The binder, a helical minibinder of 76 residues, began by covering a broad surface of strands and loops, where exposed hydrophobic side chains lay among charged ones. That surface belonged to MAM domain-containing glycosylphosphatidylinositol anchor protein 2-like, from Clupeocephala. All complexes were modeled and all binding outcomes predicted from them, without measurement.

Target sequence: MDLDEPVVTVHQSIGEAKEQFYYERTVFLRCVANSNPPIRYSWYRGRDVLSQGSDKGVEIYEPFFTQGETKILKLKNLRPKDYANYSCIASVRNVCAIADRRVVFRLTNKTAPASIKLLVEDPIVVNPGQTVSLVCITTAGEPAPSLAWTSGSGSLPEKSLMKEGVLTLPAIASEDTGVYSCIASNNVGNPAKKSTTIIVRGPLHLHFS

Starting binder: QLYRELFAPGGKDPELGENYFFKAESALEQAREEKDPARRRELLENARIYIEVVQNFNKRVARELRRRLRALEAAQ

Backbone model:
């Protein structure tokens, strides 16, 4: 009765207007939905549709490596009236069975830049084979900042696990020695960055009598 | 290729990669139009920090962002 049939799969996510950039007089809002076939996006401020150049300081564009899956609303020269509700409506072309998806984001000026604290020693001295957890917490920031870890060597080890401000390095090895930084940003002012050093001990020589 | 999939290397949070890519691109876009040299330098340094995070997720994307960063630095 029910056989595996070819299905046109449309993956449509709720648009991500929960992150905002605020650089004094410019804000960027991003709307994301995943789809095949391509998505059409519409932006609204309150009940008013926004388009490229429809208002001085409004720009709408795609990131340079996406194919219509992401639209960014840029608001320049931010004015008091720009602190309003914004809506992004994502529509899938030529698939009538797929309903439009809508997300609303309230742009507010009640913000504070990110501040962080590391809950670890500096330096952290460990033996090979141990599991090391680096813990970073936010101490200020509105909206809540996104936390991330980076390595001074350019990339975190492949074995690393990062979740909610915690970087875990299982089975630590000598090549993991180095500087690690916690970065926090909520797009208000400058990001916060604090660093610690992991030092992995060398082998212990034993003496025999 | 789905946007989220660009930032889904094994064992990492692809949503975090997306978020920091957005932060980096937006800082570069704002710096492109910023006329105050001190604010422009600040925006470019912020972009550099955000790109450090993006590199954990996609080195090719991070390299393109750095190319744009260097172009903006050269235009000062």
């Amino acid at each position: 009765m029910d056989l595996d049939e070819p299905v046109v799969t449309v993956h449509q996510s709720i648009g991500e207007a929960k992150e905002q950039f605020y650089y004094e007089r410019t804000v960027f809002l991003r709307c994301v939905a995943n789809s095949n076939p391509p998505i059409r996006y519409s932006w609204y401020r309150g009940r008013d549709v926004l388009s490229q150049g429809s208002d001085k300081g409004v720009e709408i564009y795609e990131p340079f490596f996406t194919q219509g899956e992401t639209k960014i609303l840029k608001l320049k020269n931010l004015r008091p009236k720009d602190y309003a509700n914004y809506s992004c409506i994502a529509s899938v072309r030529n698939v009538c069975a797929i309903a439009d998806r809508r997300v609303v984001f309230r742009l507010t000026n009640k913000t504070a830049p990110a501040s962080i604290k590391l809950l670890v020693e500096d330096p952290i001295v460990v033996n090979p084979g141990q599991t090391v957890s680096l813990v970073c917490i936010t101490t200020a920031g509105e909206p809540a900042p996104s936390l991330a870890w980076t390595s001074g060597s350019g990339s975190l080890p492949e074995k690393s696990l990062m979740k909610e401000g915690v970087l875990t390095l299982p089975a630590i090895a000598s090549e993991d020695t180095g500087v690690y930084s916690c970065i926090a940003s909520n797009n208000v002012g400058n990001p916060a960055k604090k660093s610690t050093t992991i030092i992995v001990r060398g082998p212990l020589h034993l003496h025999f009598s | 290729q789905l946007y989220r999939e660009l930032f889904a290397p094994g064992g990492k949070d692809p949503e975090l990669g997306e978020n920091y890519f957005f932060k980096a691109e937006s800082a570069l876009e704002q710096a492109r139009e910023e006329k105050d040299p001190a604010r422009r330098r600040e925006l470019l340094e912020n972009a550099r920090i955000y790109i450090e995070v993006v590199q954990n997720f996609n080195k090719r994307v991070a390299r393109e962002l750095r190319r744009r960063l260097r172009a903006l630095e050269a235009a000062q």

Each mutant was made from, and compared with, the best design so far, called the working design. Replacements always refer to the binder.

## Mutant 1: p.Arg4Val and p.Asn19Lys

Arg4, in helix 1, grazed target Asn34. Asn19, in helix 2, lay against target Glu19 and hydrogen-bonded to target Arg30. The predicted effect of the pair on binding was detrimental. The binder shifted, Val4 found no lasting contact, and Lys19 only brushed target Ser146. A positive charge near target Arg30 may have been unwelcome, but neither replacement was tested alone.

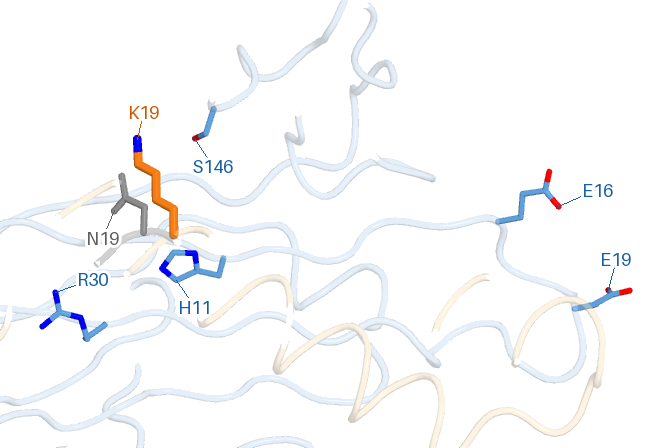
Replacement p.Asn19Lys near target Glu19, Arg30 and Ser146, with the old side chain gray, the new one orange and target residues blue. The close-ups each come from a single predicted structure, whose polar contacts are dashed; the text follows the consensus of the predictions, so the two can differ.

## Mutant 2: p.Leu65Met

Leu65, in helix 4, rested on target Phe64. Versus the working design, p.Leu65Met was predicted to bind about equally well. Met65 had no persistent partner, suggesting that this hydrophobic contact contributed little.

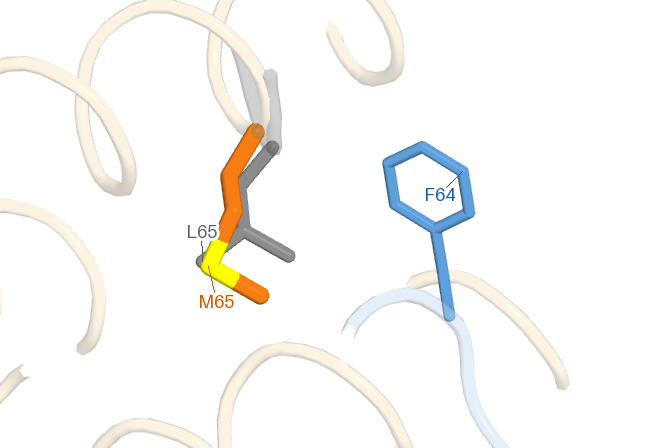
Replacement p.Leu65Met beside target Phe64.

## Mutant 3: p.Leu2Ile

Leu2, in helix 1, touched target Glu69. Applied to this binder, p.Leu2Ile yielded roughly equivalent predicted binding. Ile2 lost the contact, probably a cheap loss, since a hydrocarbon side chain offers little to an exposed acid.

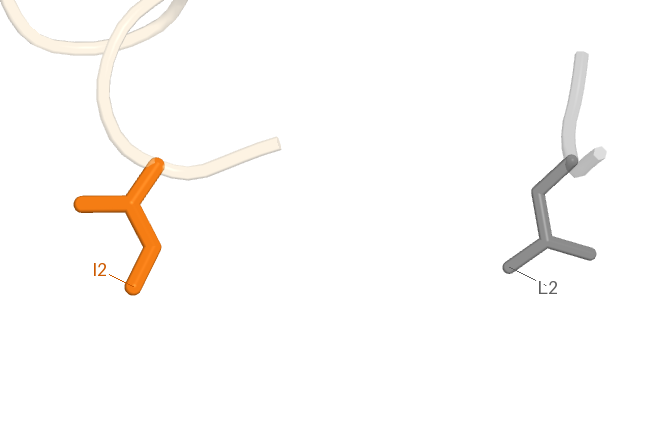
Replacement p.Leu2Ile, with the old binder overlaid on the new pose and no target residue near enough to draw.

## Mutant 4: p.Asn56Arg

Asn56, in helix 3, hydrogen-bonded to the backbone of target Trp149 and Leu156 and nestled against the latter. In the presence of p.Asn56Arg, modeled binding appeared greatly diminished. The binder could not be placed reliably, so its contacts were unknown. A short amide can both donate and accept backbone hydrogen bonds, whereas arginine only donates and was probably too long.

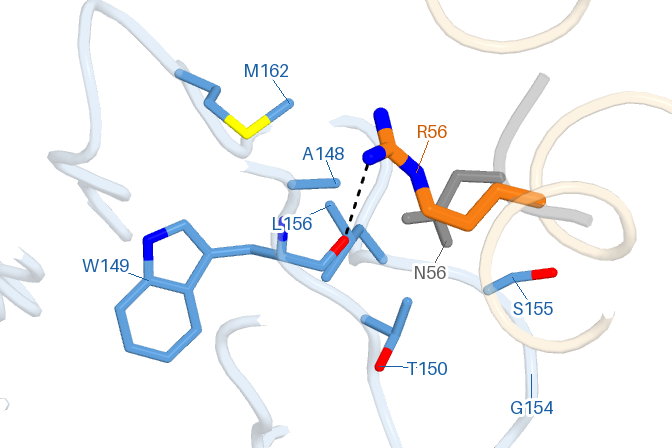
Replacement p.Asn56Arg near target Trp149, Gly154 and Leu156.

## Mutant 5: p.Tyr3His

Tyr3, in helix 1, lay against target Thr66, hydrogen-bonded to target Arg30 and made a backbone hydrogen bond with target Glu69. When p.Tyr3His was modeled, it appeared to enhance binding, and it entered the working design. His3 retained only the Thr66 contact, so the contacts did not explain the gain.

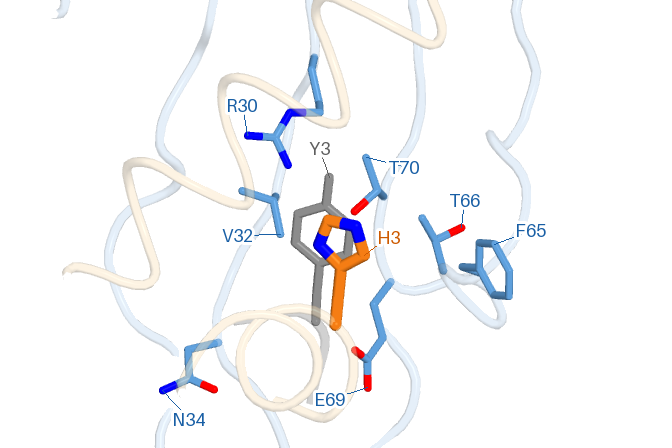
Replacement p.Tyr3His near target Arg30, Thr66 and Glu69.

## Mutant 6: p.Glu29Leu

Glu29, in helix 2, touched target Phe28 and formed a salt bridge with target Lys74, but sat close to the like charge of target Glu59. The predicted effect of p.Glu29Leu was favorable, and it was kept. Leu29 met target Phe64, while binder Glu25 gained a salt bridge with target Arg30. Removing repulsion and placing a hydrophobic group among aromatic rings plausibly outweighed the lost ion pair.

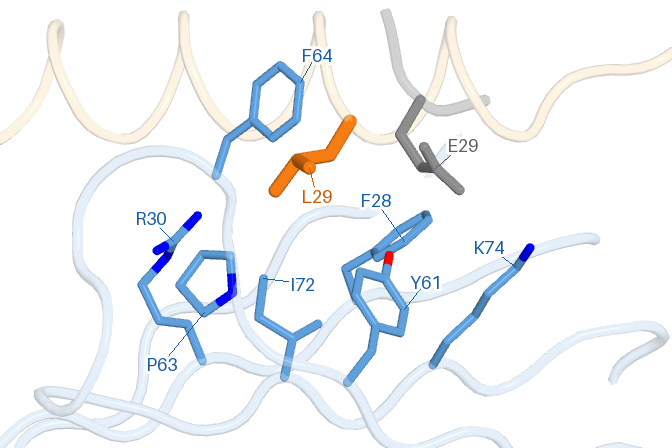
Replacement p.Glu29Leu among target Phe28, Phe64 and Lys74.

## Mutant 7: p.Leu29Met

Leu29 now leaned on target Phe64. Versus the working design, p.Leu29Met was predicted to bind worse. Met29 reached target Phe28 and Tyr61 instead. Hydrophobicity alone was apparently insufficient, and leucine's compact, branched shape may have fitted better than a flexible chain.

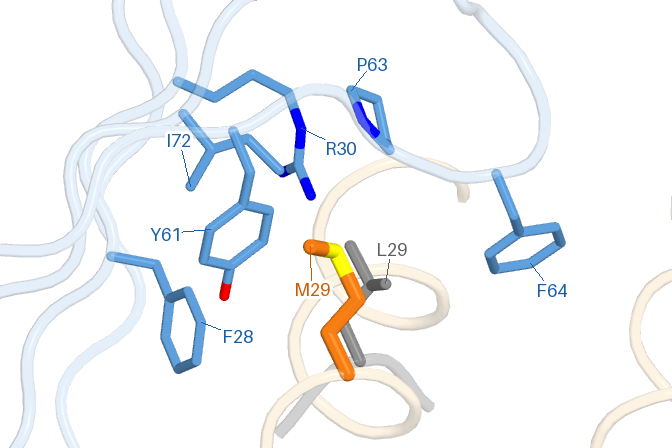
Replacement p.Leu29Met near target Phe28, Tyr61 and Phe64.

## Mutant 8: p.Gln30Arg

Gln30, in helix 2, lay against target Phe28. Applied here, p.Gln30Arg yielded a looser binder in the prediction. Arg30 of the binder kept that contact and added target Ser13. Its charge found no salt-bridge partner, which may have cost more than the extra contact returned.

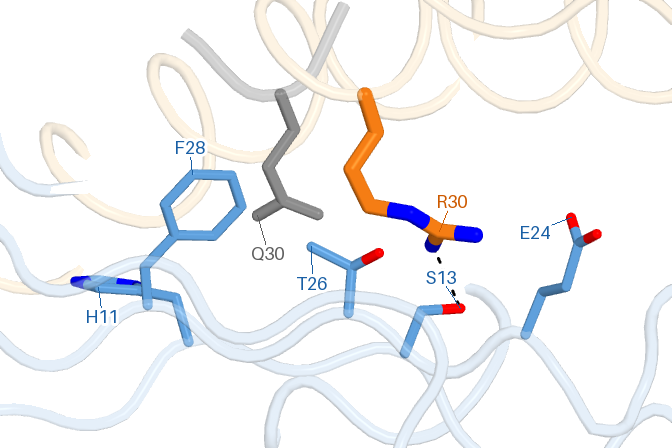
Replacement p.Gln30Arg near target Ser13 and Phe28.

## Mutant 9: p.Lys23Met and p.Leu29Glu

Lys23, in helix 2, touched target His11 and Ser185 and hydrogen-bonded to target Asn187, while Leu29 contacted target Phe64. With both replacements present, modeled binding appeared diminished. The binder moved, and Met23 touched the same three residues without the hydrogen bond. Glu29 regained target Lys74 along with the repulsion from target Glu59. This agreed with the earlier preference for leucine, although Met23 may have shared the blame.

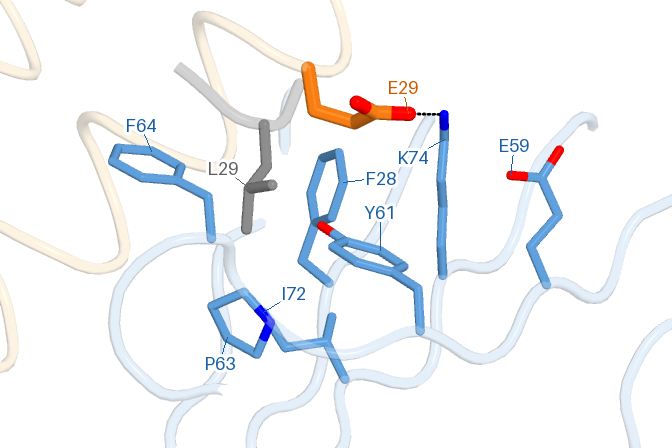
Replacement p.Leu29Glu near target Phe28, Glu59 and Lys74.

## Mutant 10: p.Tyr20Phe and p.Ser26Asp

Tyr20, in helix 2, hydrogen-bonded to the backbone of target Ser146 and Ser185 and also touched target Ala148 and Ile183. Ser26, in the same helix, contacted target His11. Modeled together, the replacements appeared to enhance binding, and both were carried forward. Phe20 kept only its packing with Ser146 and Ala148. Asp26 hydrogen-bonded to His11 and formed a salt bridge with target Arg30. An acid suited those neighbors chemically, but its share of the gain was not isolated.

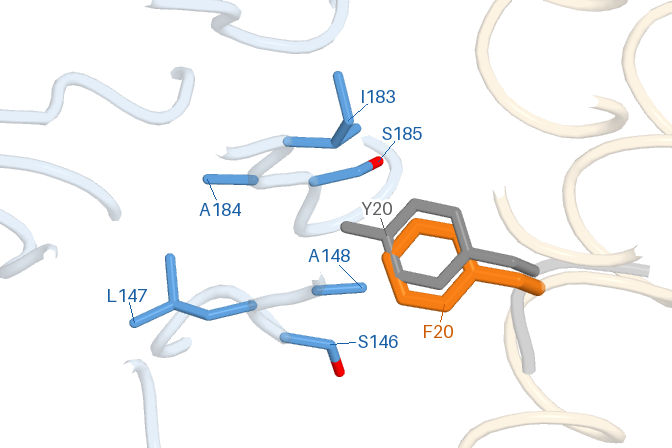
Replacement p.Tyr20Phe near target Ser146, Ala148, Ile183 and Ser185.

## Mutant 11: p.Glu52Leu

Glu52, in helix 3, touched target Thr150 and paired with target Lys193. The computed effect of p.Glu52Leu on binding was detrimental. Leu52 preserved the Thr150 contact but could not form the salt bridge, the likely cost. Unlike at position 29, no repulsion was relieved in exchange.

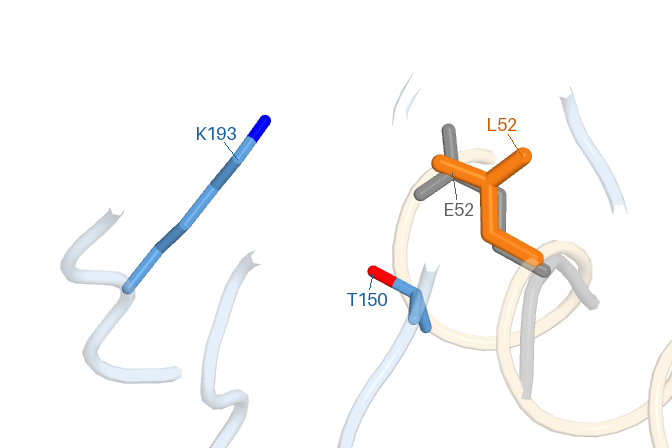
Replacement p.Glu52Leu beside target Thr150 and Lys193.

## Mutant 12: p.His3Tyr

His3 rested on target Thr66. Versus the working design, the reversion was predicted to bind about equally well, so histidine stayed. Tyr3 touched target Val32 and Thr66 without recovering its original hydrogen bonds. Histidine's earlier advantage may therefore have depended on the surrounding sequence.

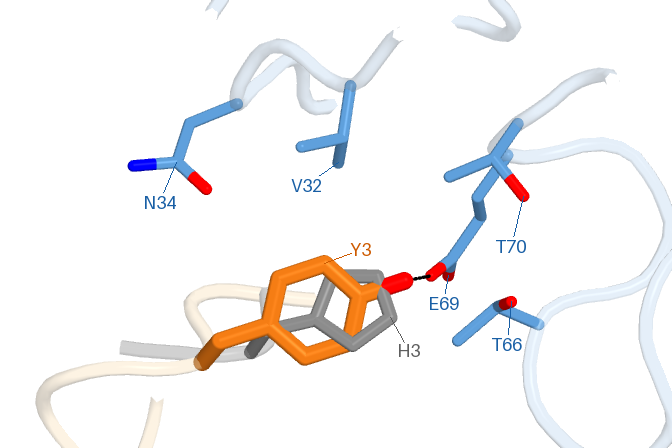
Replacement p.His3Tyr near target Val32 and Thr66.

## Mutant 13: p.Phe20Leu and p.Val53Ile

Phe20 covered target Ser146 and Ala148, and Val53, in helix 3, fitted against target Ala148, Thr150 and Ile183. Applied together, these replacements yielded a far looser predicted binder, with no trustworthy docking position. Both looked conservative, but they altered packing around the same alanine. Losing the flat ring, crowding by an added methyl group, or both could have been responsible.

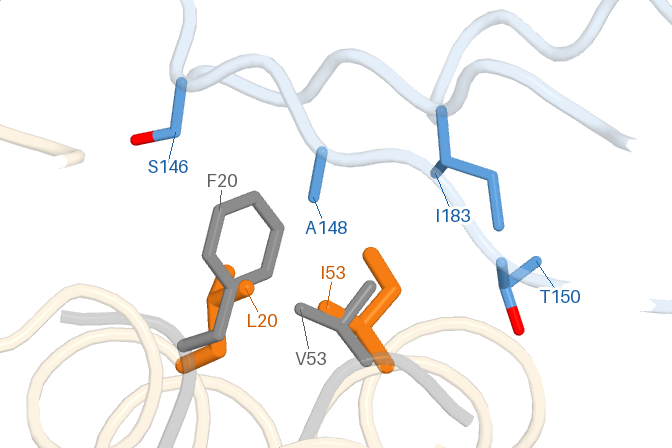
Replacements p.Phe20Leu and p.Val53Ile around target Ser146, Ala148, Thr150 and Ile183.

## Mutant 14: p.Arg32Phe and p.Glu42Gln

Arg32, in helix 2, lay against target Phe64, and Glu42, in helix 3, just reached target Asn190. In the presence of both replacements, modeled binding appeared enhanced, and they joined the working design. Phe32 met target Phe65, and Gln42 settled against Asn190. Aromatic packing and a neutral amide beside another amide were both plausible contributors, and could not be separated.

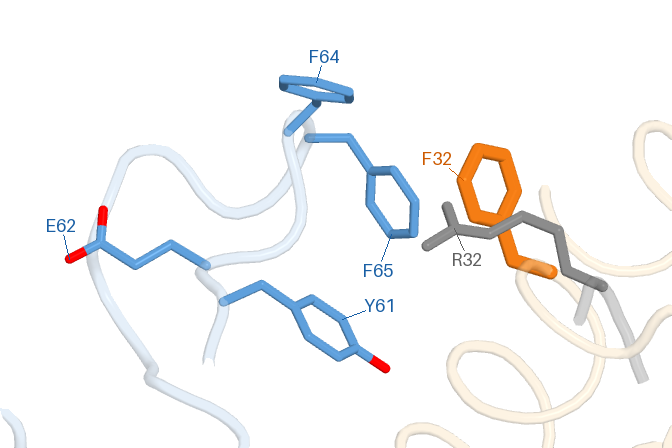
Replacement p.Arg32Phe near target Tyr61, Phe64 and Phe65.

## Mutant 15: p.Leu29Val and p.Tyr50Val

Leu29 by now touched target Arg30 and Pro63. Tyr50, in helix 3, contacted target Ser185 and Pro191 and hydrogen-bonded to the serine. When modeled, the two replacements appeared to impair binding severely. Val29 kept only Pro63 and Val50 only Pro191, while binder Lys23 and Asp26 lost hydrogen bonds to target Asn187 and His11, respectively. Valine's shorter reach and poorer fit in helices could have mattered at either position.

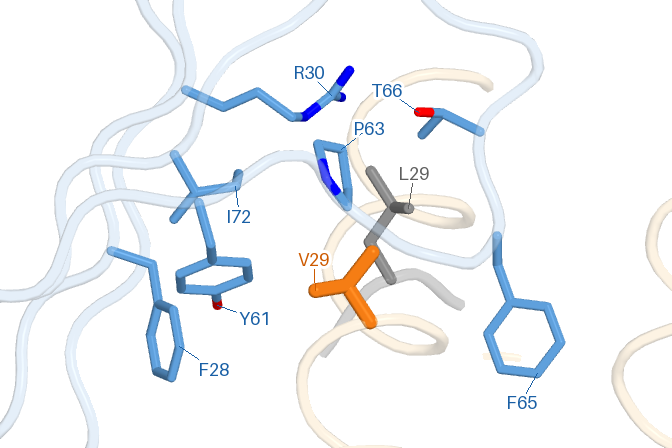
Replacement p.Leu29Val near target Arg30 and Pro63.

## The resulting design

The best design was mutant 14, carrying p.Tyr3His, p.Tyr20Phe, p.Ser26Asp, p.Glu29Leu, p.Arg32Phe and p.Glu42Gln. It was predicted to bind far better than the starting binder, with a confidently modeled interface.

Final binder: QLHRELFAPGGKDPELGENFFFKAEDALLQAFEEKDPARRRQLLENARIYIEVVQNFNKRVARELRRRLRALEAAQ

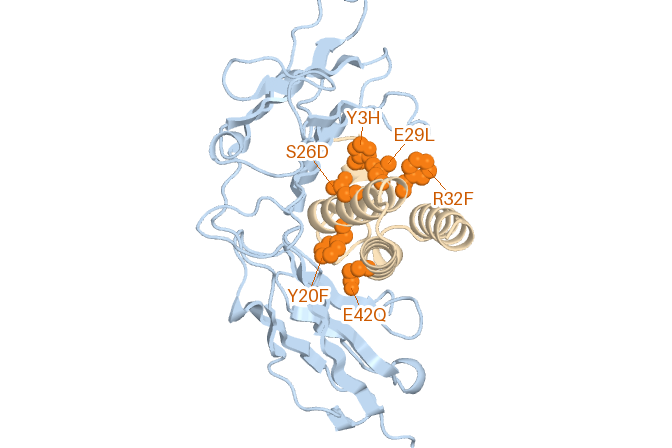
The final complex, with the target pale blue, the binder pale orange and side chains differing from the start as orange spheres.

Helices 2 and 3 carried most of the interface, while positions 2, 3 and 65 ended without steady target contacts. Along helix 2, the predictions favored leucine at 29, against target Arg30 and Pro63. They also favored, as parts of paired replacements, an acid at 26 facing target His11 and Arg30, and aromatic rings at 20 and 32, meeting target Ala148 and Phe65, respectively.

Along helix 3, the predictions favored a short amide at 56 for the target backbone and an acid at 52 for target Lys193. On evidence from pairs only, they supported glutamine at 42 and keeping Tyr50 and Val53, along with Lys23 in helix 2. They argued against arginine at 30 or 56, glutamate or methionine at 29, shrinking 29 and 50 together, and reshaping both side chains around target Ala148.